# Minibinder design against ribonuclease VapC from Myxococcota

Target, ribonuclease VapC: MADVVLDANVLVGYLDASDSQHARARALIERLEADGHESVLLDVLVAEAVSVLCRRARERKASPPDLAGVLSRVRRWHDEGEIEPALSDVPRFFGDILDVIESTSGALNFNDALIVILQRDAIIDDVASFDVAFDNVAGFRRIA

Starting minibinder: MDLGEFKLRRLSKGLTPEQVARLEAVYQDYLRRLAESGDDKAELQDYLRRIRETAAEARRESQQ

The two are predicted to dock like this:
């Protein structure tokens, strides 16, 4: 059994039935559970996912997310203590985060860089993400 | 909760109460040192090393 942090793009795919990665995200999370792994929800990644879904709702495209349903699901995670706090640790890594962003020319965003640092320091174990940009980071372990 | 406490909780899974108390002592020492230190990053990195070592020792004891 391992702890698997869910990156924001996996969470977006999971939460938004109209996302092109919806079936893939559901299958990934179901597979992790079937294998006895635990999905880990970090507050900063949930926040990023919700922000993406807010933007999609505002853009009013043909298949907008069900924002009420999304928020109901996230509220349940919060109420059940499922969301792990990482935000309070960001200040001590801020310089390292910026260095990672710079070294990848912005291919890894702020939260991606944080994830890299957290795994490097063995604070988190595996990471589920659809972002192939992580594969350019030596030693980083990504599940997709 | 912070990531230090998160790591304590995950490493404590499957350990005996006595073994968990050893890991908790490492975490409490980290909190005390963090309150006294101006280098939060160095203290966190030292804590992560120490708590992983303590957990590994506890798991070896369970294999005897």
């Amino acid at each position: 059994m391992a702890d698997v942090v869910l990156d924001a793009n996996v969470l977006v795919g999971y939460l938004d039935a109209s996302d092109s990665q919806h079936a893939r995200a559901r299958a990934l999370i179901e597979r992790l559970e079937a294998d006895g792994h635990e999905s880990v929800l970090l507050d900063v990644l949930v926040a990023e996912a919700v922000s993406v879904l807010c933007r999609r709702a505002r853009e009013r495209k043909a298949s907008p997310p069900d924002l009420a349903g999304v928020l109901s699901r996230v509220r349940r995670w919060h109420d059940e203590g499922e969301i792990e706090p990482a935000l309070s640790d960001v200040p001590r890594f801020f310089g390292d985060i910026l260095d990672v962003i710079e070294s990848t020319s912005g291919a890894l965003n702020f939260n991606d860089a944080l994830i890299v640092i957290l795994q490097r320091d063995a604070i988190i174990d595996d990471v589920a993400s659809f972002d192939v940009a992580f594969d350019n980071v030596a030693g980083f372990r990504r599940i997709a | 909760m912070d990531l230090g406490e998160f790591k304590l909780r995950r490493l404590s899974k499957g350990l005996t109460p006595e073994q968990v108390a050893r890991l908790e002592a490492v975490y409490q020492d980290y909190l005390r040192r963090l309150a006294e230190s101006g280098d939060d990053k160095a203290e966190l990195q030292d804590y992560l090393r120490r708590i992983r070592e303590t957990a590994a020792e506890a798991r070896r004891e369970s294999q005897q």

All structures and changes in binding described here were predicted by computation, and none was measured in an experiment.

## The binder's helices and N-terminus

Trial 1 applied R9K+L34F+L48Y to the starting design, the first incumbent, and predicted binding was weaker. The edits shortened a basic side chain in the binder's helix 1 and put aromatic rings in place of leucines in helices 2 and 3. Neither design could be placed reliably on the target, so there were no contacts to explain the loss.

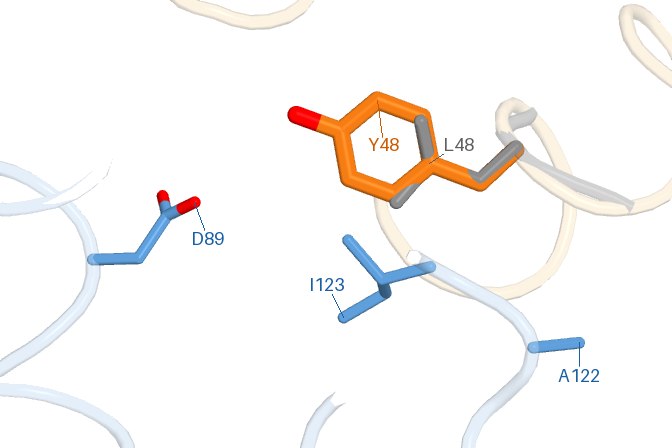
The L48Y site with target Asp89, Ala122 and Ile123, showing the old side chain in gray (superposed on the new pose), the new one in orange and target residues in blue. The close-ups each come from a single predicted structure, whose polar contacts are dashed; the discussion ignores those that don't recur across predictions.

With D2L+L3F+F6A, trial 2 gave a design expected to be a weaker binder. It removed an acid from the binder's N-terminal loop and, in helix 1, added a ring at position 3 while taking one from position 6. The binding mode remained uncertain, and no single edit could be blamed.

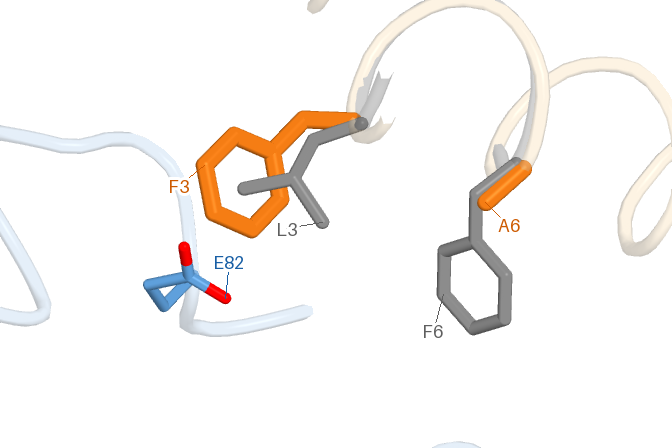
L3F and F6A with target Glu82, the old binder superposed on the new pose.

Trial 3 made D2H alone, which left predicted binding about the same. Unlike the incumbent, this variant could be positioned on the target, with the binder's His2 just grazing target Pro85, Ser88 and Asp89. Removing a negative charge near an aspartate could help in principle, but such light contact apparently added little, and the edit was not kept.

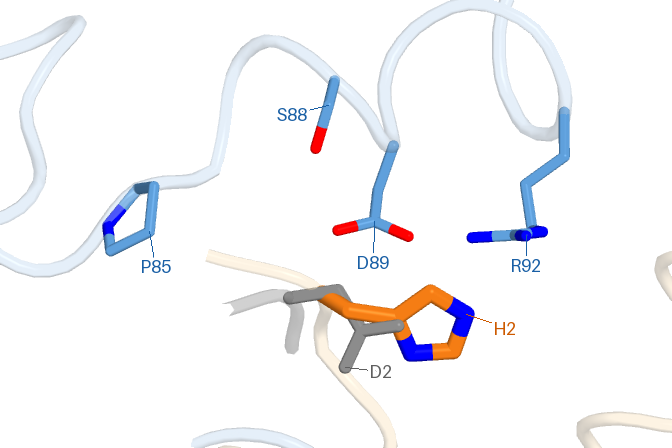
D2H with target Pro85, Ser88, Asp89 and Arg92.

D40E+L48M+R52V, all in the binder's helix 3, made no real difference to predicted binding in trial 4. In the variant, the binder's Glu40 formed a salt bridge with target Arg92, Met48 rested against target Ile123, and Val52 brushed target Ala122. The incumbent offered no dependable contacts for comparison. Although the new pairings were chemically sensible, they brought no net gain and were not carried forward.

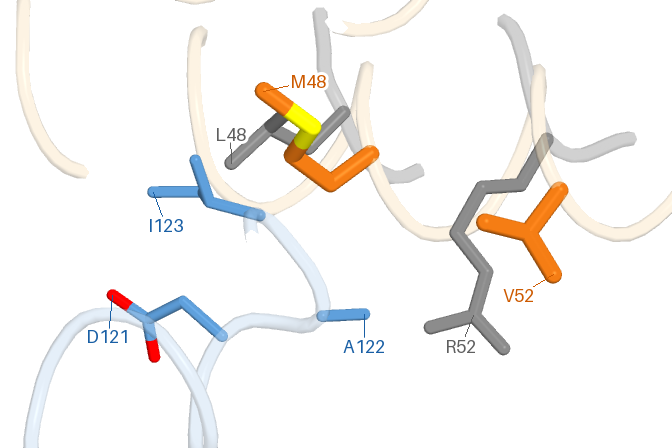
L48M and R52V with target Asp121, Ala122 and Ile123.

Predicted binding was weaker after L3N+L48A+R52K in trial 5. The binder's Leu3 in helix 1 became polar, Leu48 in helix 3 was trimmed to a methyl group, and position 52 stayed basic. Losing hydrophobic surface may have hurt, but without a trustworthy complex this was only a guess.

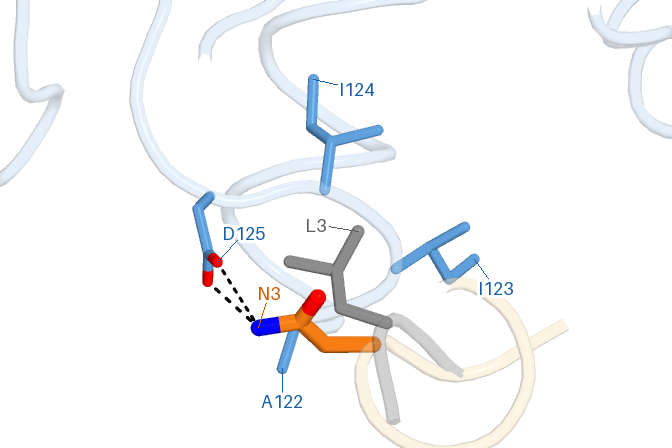
L3N with target Ala122, Ile123, Ile124 and Asp125, the old binder superposed on the new pose.

Trial 6 tested R10H, and the result was expected to be a weaker binder. A long, positively charged side chain in the binder's helix 1 became a shorter, mostly neutral ring. Charge or reach might have mattered there, though neither design docked clearly enough to show a partner.

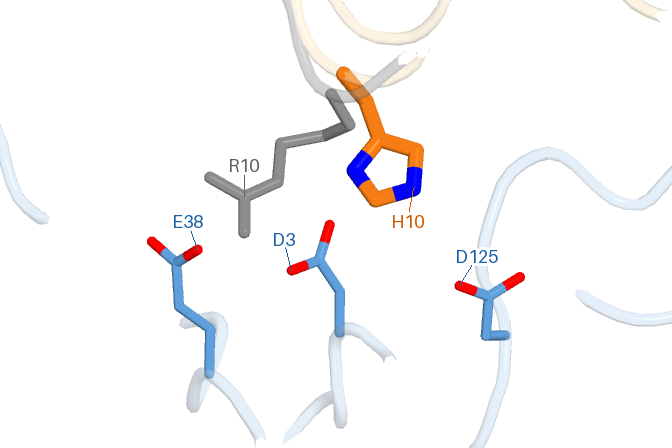
R10H with target Asp3, Glu38 and Asp125.

In trial 7, L3F+R10Y+D40E weakened predicted binding. The binder gained aromatic rings in helix 1 and a longer acid in helix 3. Its placement was unresolved, so the salt bridge that binder Glu40 had made in trial 4 could not be confirmed in this combination.

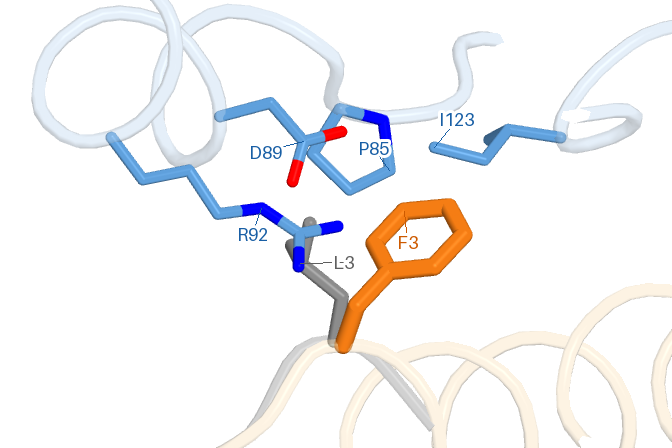
L3F with target Pro85, Asp89, Arg92 and Ile123, the old binder superposed on the new pose.

K41A, in trial 8, also produced a design expected to be a weaker binder. It removed both the charge and most of the hydrocarbon chain of a lysine in the binder's helix 3. The loss belonged to this edit alone, but no reliable contacts were available to account for it.

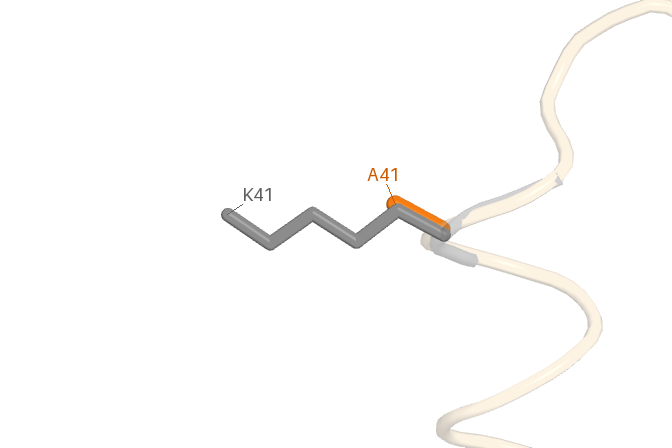
The K41A site, with the old binder superposed on the new pose and no target residue near enough to be drawn.

Trial 9 combined K7Q+R10I+L44I, and predicted binding came out weaker. The binder's helix 1 lost two positive charges, and a leucine in helix 3 became its beta-branched isomer. With the complex still ill-defined, the effects of charge and shape could not be separated.

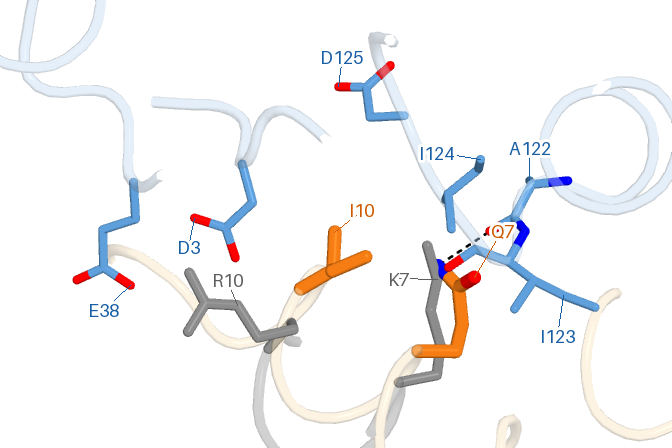
K7Q and R10I with target Asp3, Glu38, Ala122, Ile123, Ile124 and Asp125.

The K7R+R10Y+L48E variant of trial 10 was expected to be a weaker binder. It kept a positive charge at binder position 7, gave one up at position 10, and replaced a hydrophobic residue in helix 3 with an acid. No convincing binding mode emerged to explain the result, and the starting design remained the incumbent.

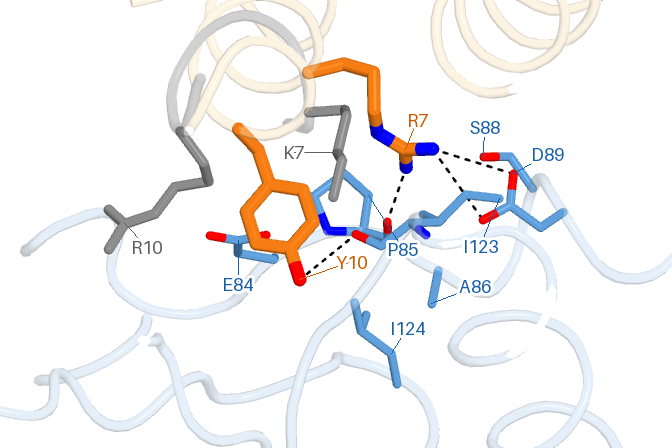
R10Y and K7R with target Glu84, Pro85, Ala86, Ser88, Asp89, Ile123 and Ile124.

## Helix 1 and the target's acidic loops

Trial 11 introduced F6Y+R10K+L48V, and predicted binding was much stronger. Where the incumbent had no settled position, the variant had a well-defined one. In helix 1, the binder's Tyr6 hydrogen-bonded to target Asp3 and lay against target Val40 and Glu84. One turn along, Lys10 leaned on target Asp3 and formed a salt bridge with target Asp125. In helix 3, Val48 packed against target Ala122.

Each edit was conservative and plausibly suited its site. Tyrosine keeps phenylalanine's ring while adding a hydroxyl that can bond to a carboxylate, lysine complements acidic loops, and valine offers a compact nonpolar surface to an alanine. Because the edits arrived together, none could be given the credit alone. All were carried forward in the new incumbent.

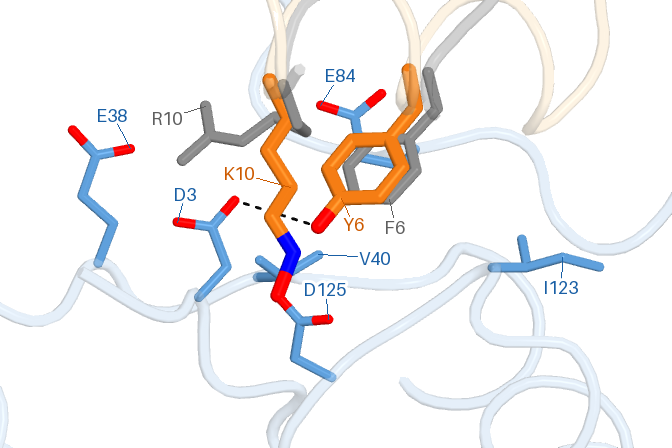
F6Y and R10K with target Asp3, Glu38, Val40, Glu84, Ile123 and Asp125.

Y6D followed in trial 12 and gave a design expected to be a far weaker binder. The binder's Tyr6 had supplied a hydrogen bond to target Asp3 and packing against target Val40 and Glu84. With aspartate there, the binder could no longer be placed reliably. The likely reason was that a short acid could not cover the valine and would be repelled by the nearby carboxylates.

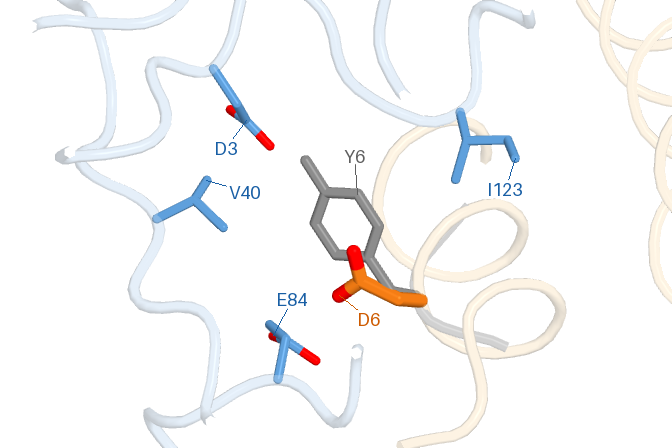
Y6D with target Asp3, Val40, Glu84 and Ile123, the variant superposed on the incumbent's pose.

## Helix 3, the N-terminus and their target contacts

After R52M in trial 13, predicted binding was stronger. The binder's Arg52 in helix 3 had packed against target Ala122, and Met52 did the same. Alanine offers no charge to pair with, so methionine may have provided the useful nonpolar contact without an unneeded guanidinium group. The contacts alone did not explain the gain, particularly as the binder's Lys7 lost a salt bridge with target Asp125. This variant became the incumbent.

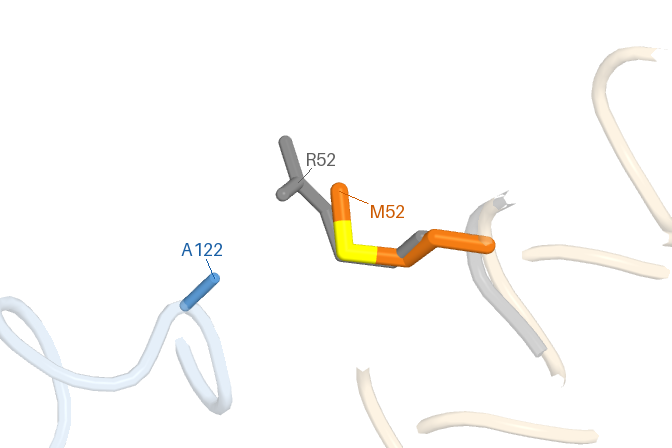
R52M with target Ala122.

Trial 14 made M1L, which was expected to yield a weaker binder. At the binder's N-terminus, methionine and leucine both formed a backbone hydrogen bond to target Ser88. The visible change lay nearby, where the binder's Leu3 lost its packing against target Glu84. The branched side chain may have shifted how the start of helix 1 sat on the target. Met1 was retained.

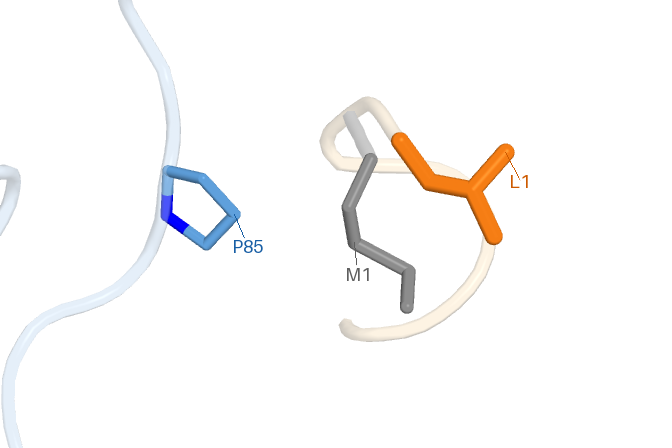
M1L with target Pro85.

V48K made predicted binding much weaker in trial 15. The binder's Val48 had sat against target Ala122, whereas the lysine variant had no dependable position on the target. A long, charged side chain was probably a poor match for this small nonpolar contact. The contrast with the uncharged replacement at position 52 suggested that this part of helix 3 was better off hydrophobic.

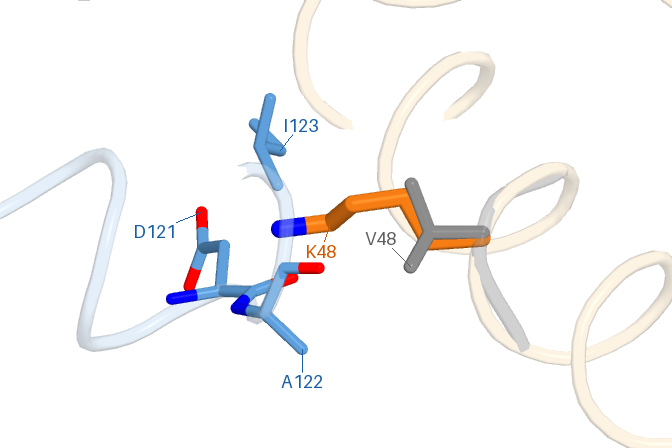
V48K with target Asp121, Ala122 and Ile123, the variant superposed on the incumbent's pose.

## Helix 1 and the adjoining loop

Trial 16 tested K13L, and the variant was expected to be a much weaker binder. The binder's Lys13, in the loop after helix 1, had formed a salt bridge with target Glu38. Leucine could not replace that interaction, and the binding mode became uncertain. The charge pair probably helped to hold this end of the helix in place, although an effect on the loop's own shape was also possible.

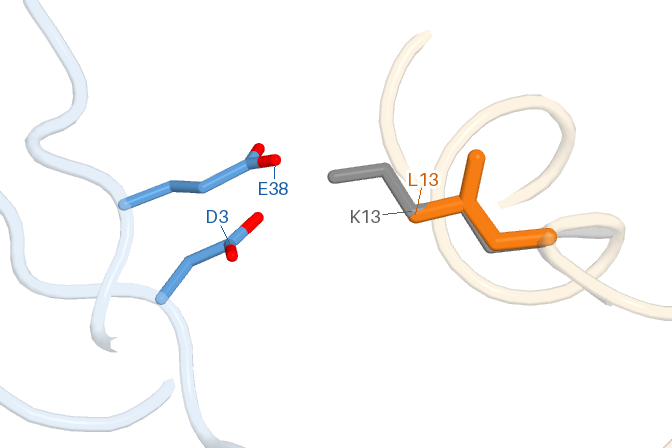
K13L with target Asp3 and Glu38, the variant superposed on the incumbent's pose.

Predicted binding was weaker with K7Q in trial 17. The binder's Lys7 had hydrogen-bonded to the backbone of target Ala122. Gln7 kept that bond, added one to the backbone of target Ile123 and packed against that residue, so the added contacts did not explain the outcome. Losing a positive charge near the target's acidic loops may have outweighed them.

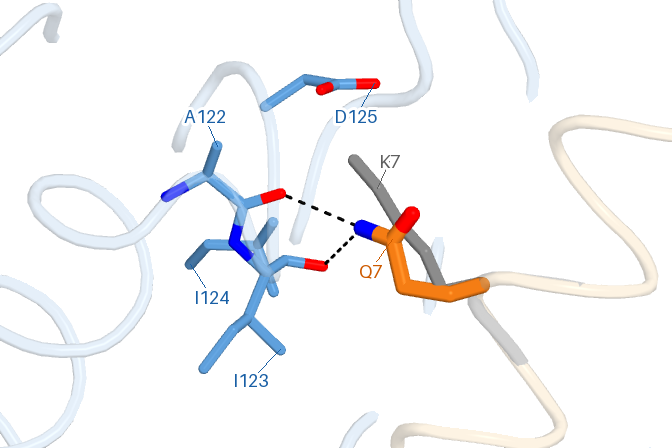
K7Q with target Ala122, Ile123, Ile124 and Asp125.

In trial 18, Y6R gave a design expected to be a far weaker binder. The binder's Tyr6 had bonded to target Asp3 and covered target Val40 and Glu84, but with arginine no credible complex was obtained. A positive charge might have seemed suited to those acids, yet it fared as poorly as aspartate had. Together, the two substitutions suggested that the site needed an aromatic ring, probably with its hydroxyl, more than a charge of either sign.

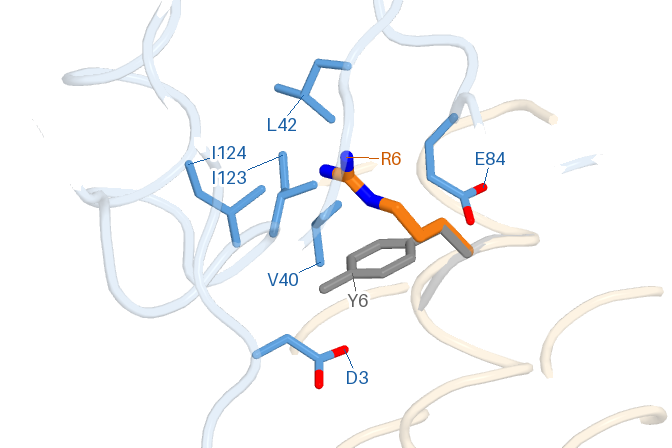
Y6R with target Asp3, Val40, Leu42, Glu84, Ile123 and Ile124, the variant superposed on the incumbent's pose.

Trial 19 made K7R, and predicted binding was much weaker. The binder's Arg7 exchanged lysine's hydrogen bond to the backbone of target Ala122 for one to the backbone of target Ile123, and it formed a salt bridge with target Asp125. Meanwhile, the binder's Lys10 lost its own bridge to Asp125, suggesting that the larger side chain had displaced its neighbour. Since glutamine had also lost ground, position 7 seemed to need both the charge and the slender shape of lysine.

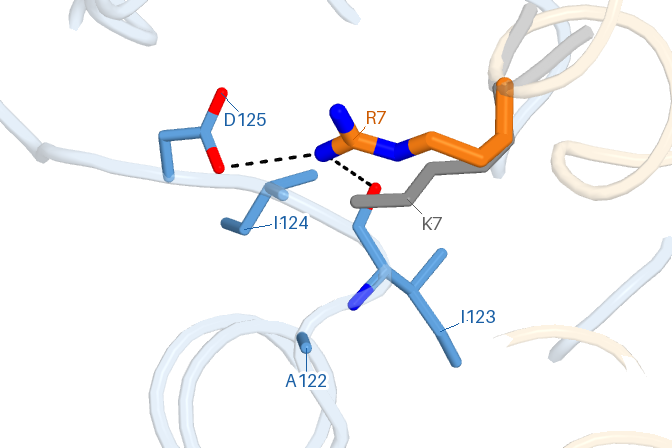
K7R with target Ala122, Ile123, Ile124 and Asp125.

## The whole interface

The best design was the incumbent from trial 13, carrying F6Y+R10K+L48V+R52M. It was expected to be a far stronger binder than the starting design, and its interface was modelled with confidence.

Final sequence: MDLGEYKLRKLSKGLTPEQVARLEAVYQDYLRRLAESGDDKAELQDYVRRIMETAAEARRESQQ

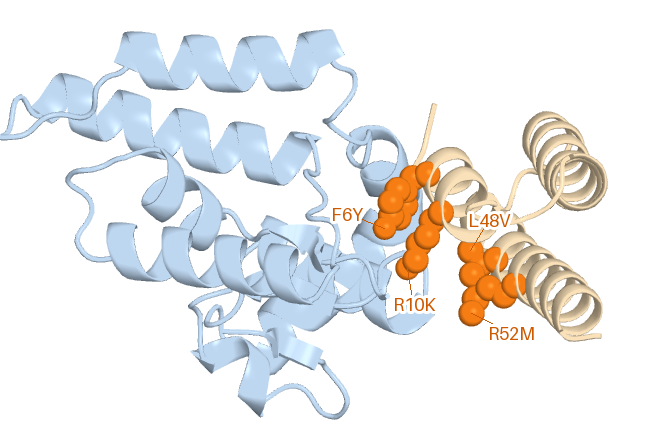
The final complex, with the target in pale blue, the binder in pale orange and the side chains that differ from the start as orange spheres.

The predictions favored a binder whose helix 1 presented an aromatic residue and several basic ones to the target's acidic loops. Binder Tyr6 combined packing against target Val40 and Glu84 with a hydrogen bond to target Asp3. Lysine was preferred at binder position 7, bonding to the backbone of target Ala122, and at position 13, pairing with target Glu38. Binder Lys10 and Arg9 formed salt bridges with target Asp125 and Glu84, respectively, though neither was varied alone in the final binding mode.

At the N-terminus, methionine was favored over leucine at binder position 1. Binder Leu3 supplied a hydrophobic side chain to a patch formed by target Glu84, Pro85, Ala86, Asp89, Leu118 and Ile123. Binder Asp2 was a compromise, pairing with target Arg92 while sitting close to the like charge of target Asp89.

On helix 3, the predictions favored nonpolar side chains facing target Ala122, namely binder Val48 and Met52. Binder Leu44 and Lys41 packed against target Arg92 and Phe93, with Leu44 also reaching target Ile123 and Lys41 pairing with target Asp96. Binder Gln45 hydrogen-bonded to target Asp121, while Asp40 and, from helix 2, Tyr30 engaged target Arg92. These supporting contacts were seen in the model but were not tested individually in that complex.

The changes to avoid, according to the predictions, were a charge of either sign at binder position 6, lysine at 48, leucine at 1 or 13, and glutamine or arginine at 7. Extra contacts were no guarantee of stronger predicted binding, especially when a residue gained them at a neighbour's expense.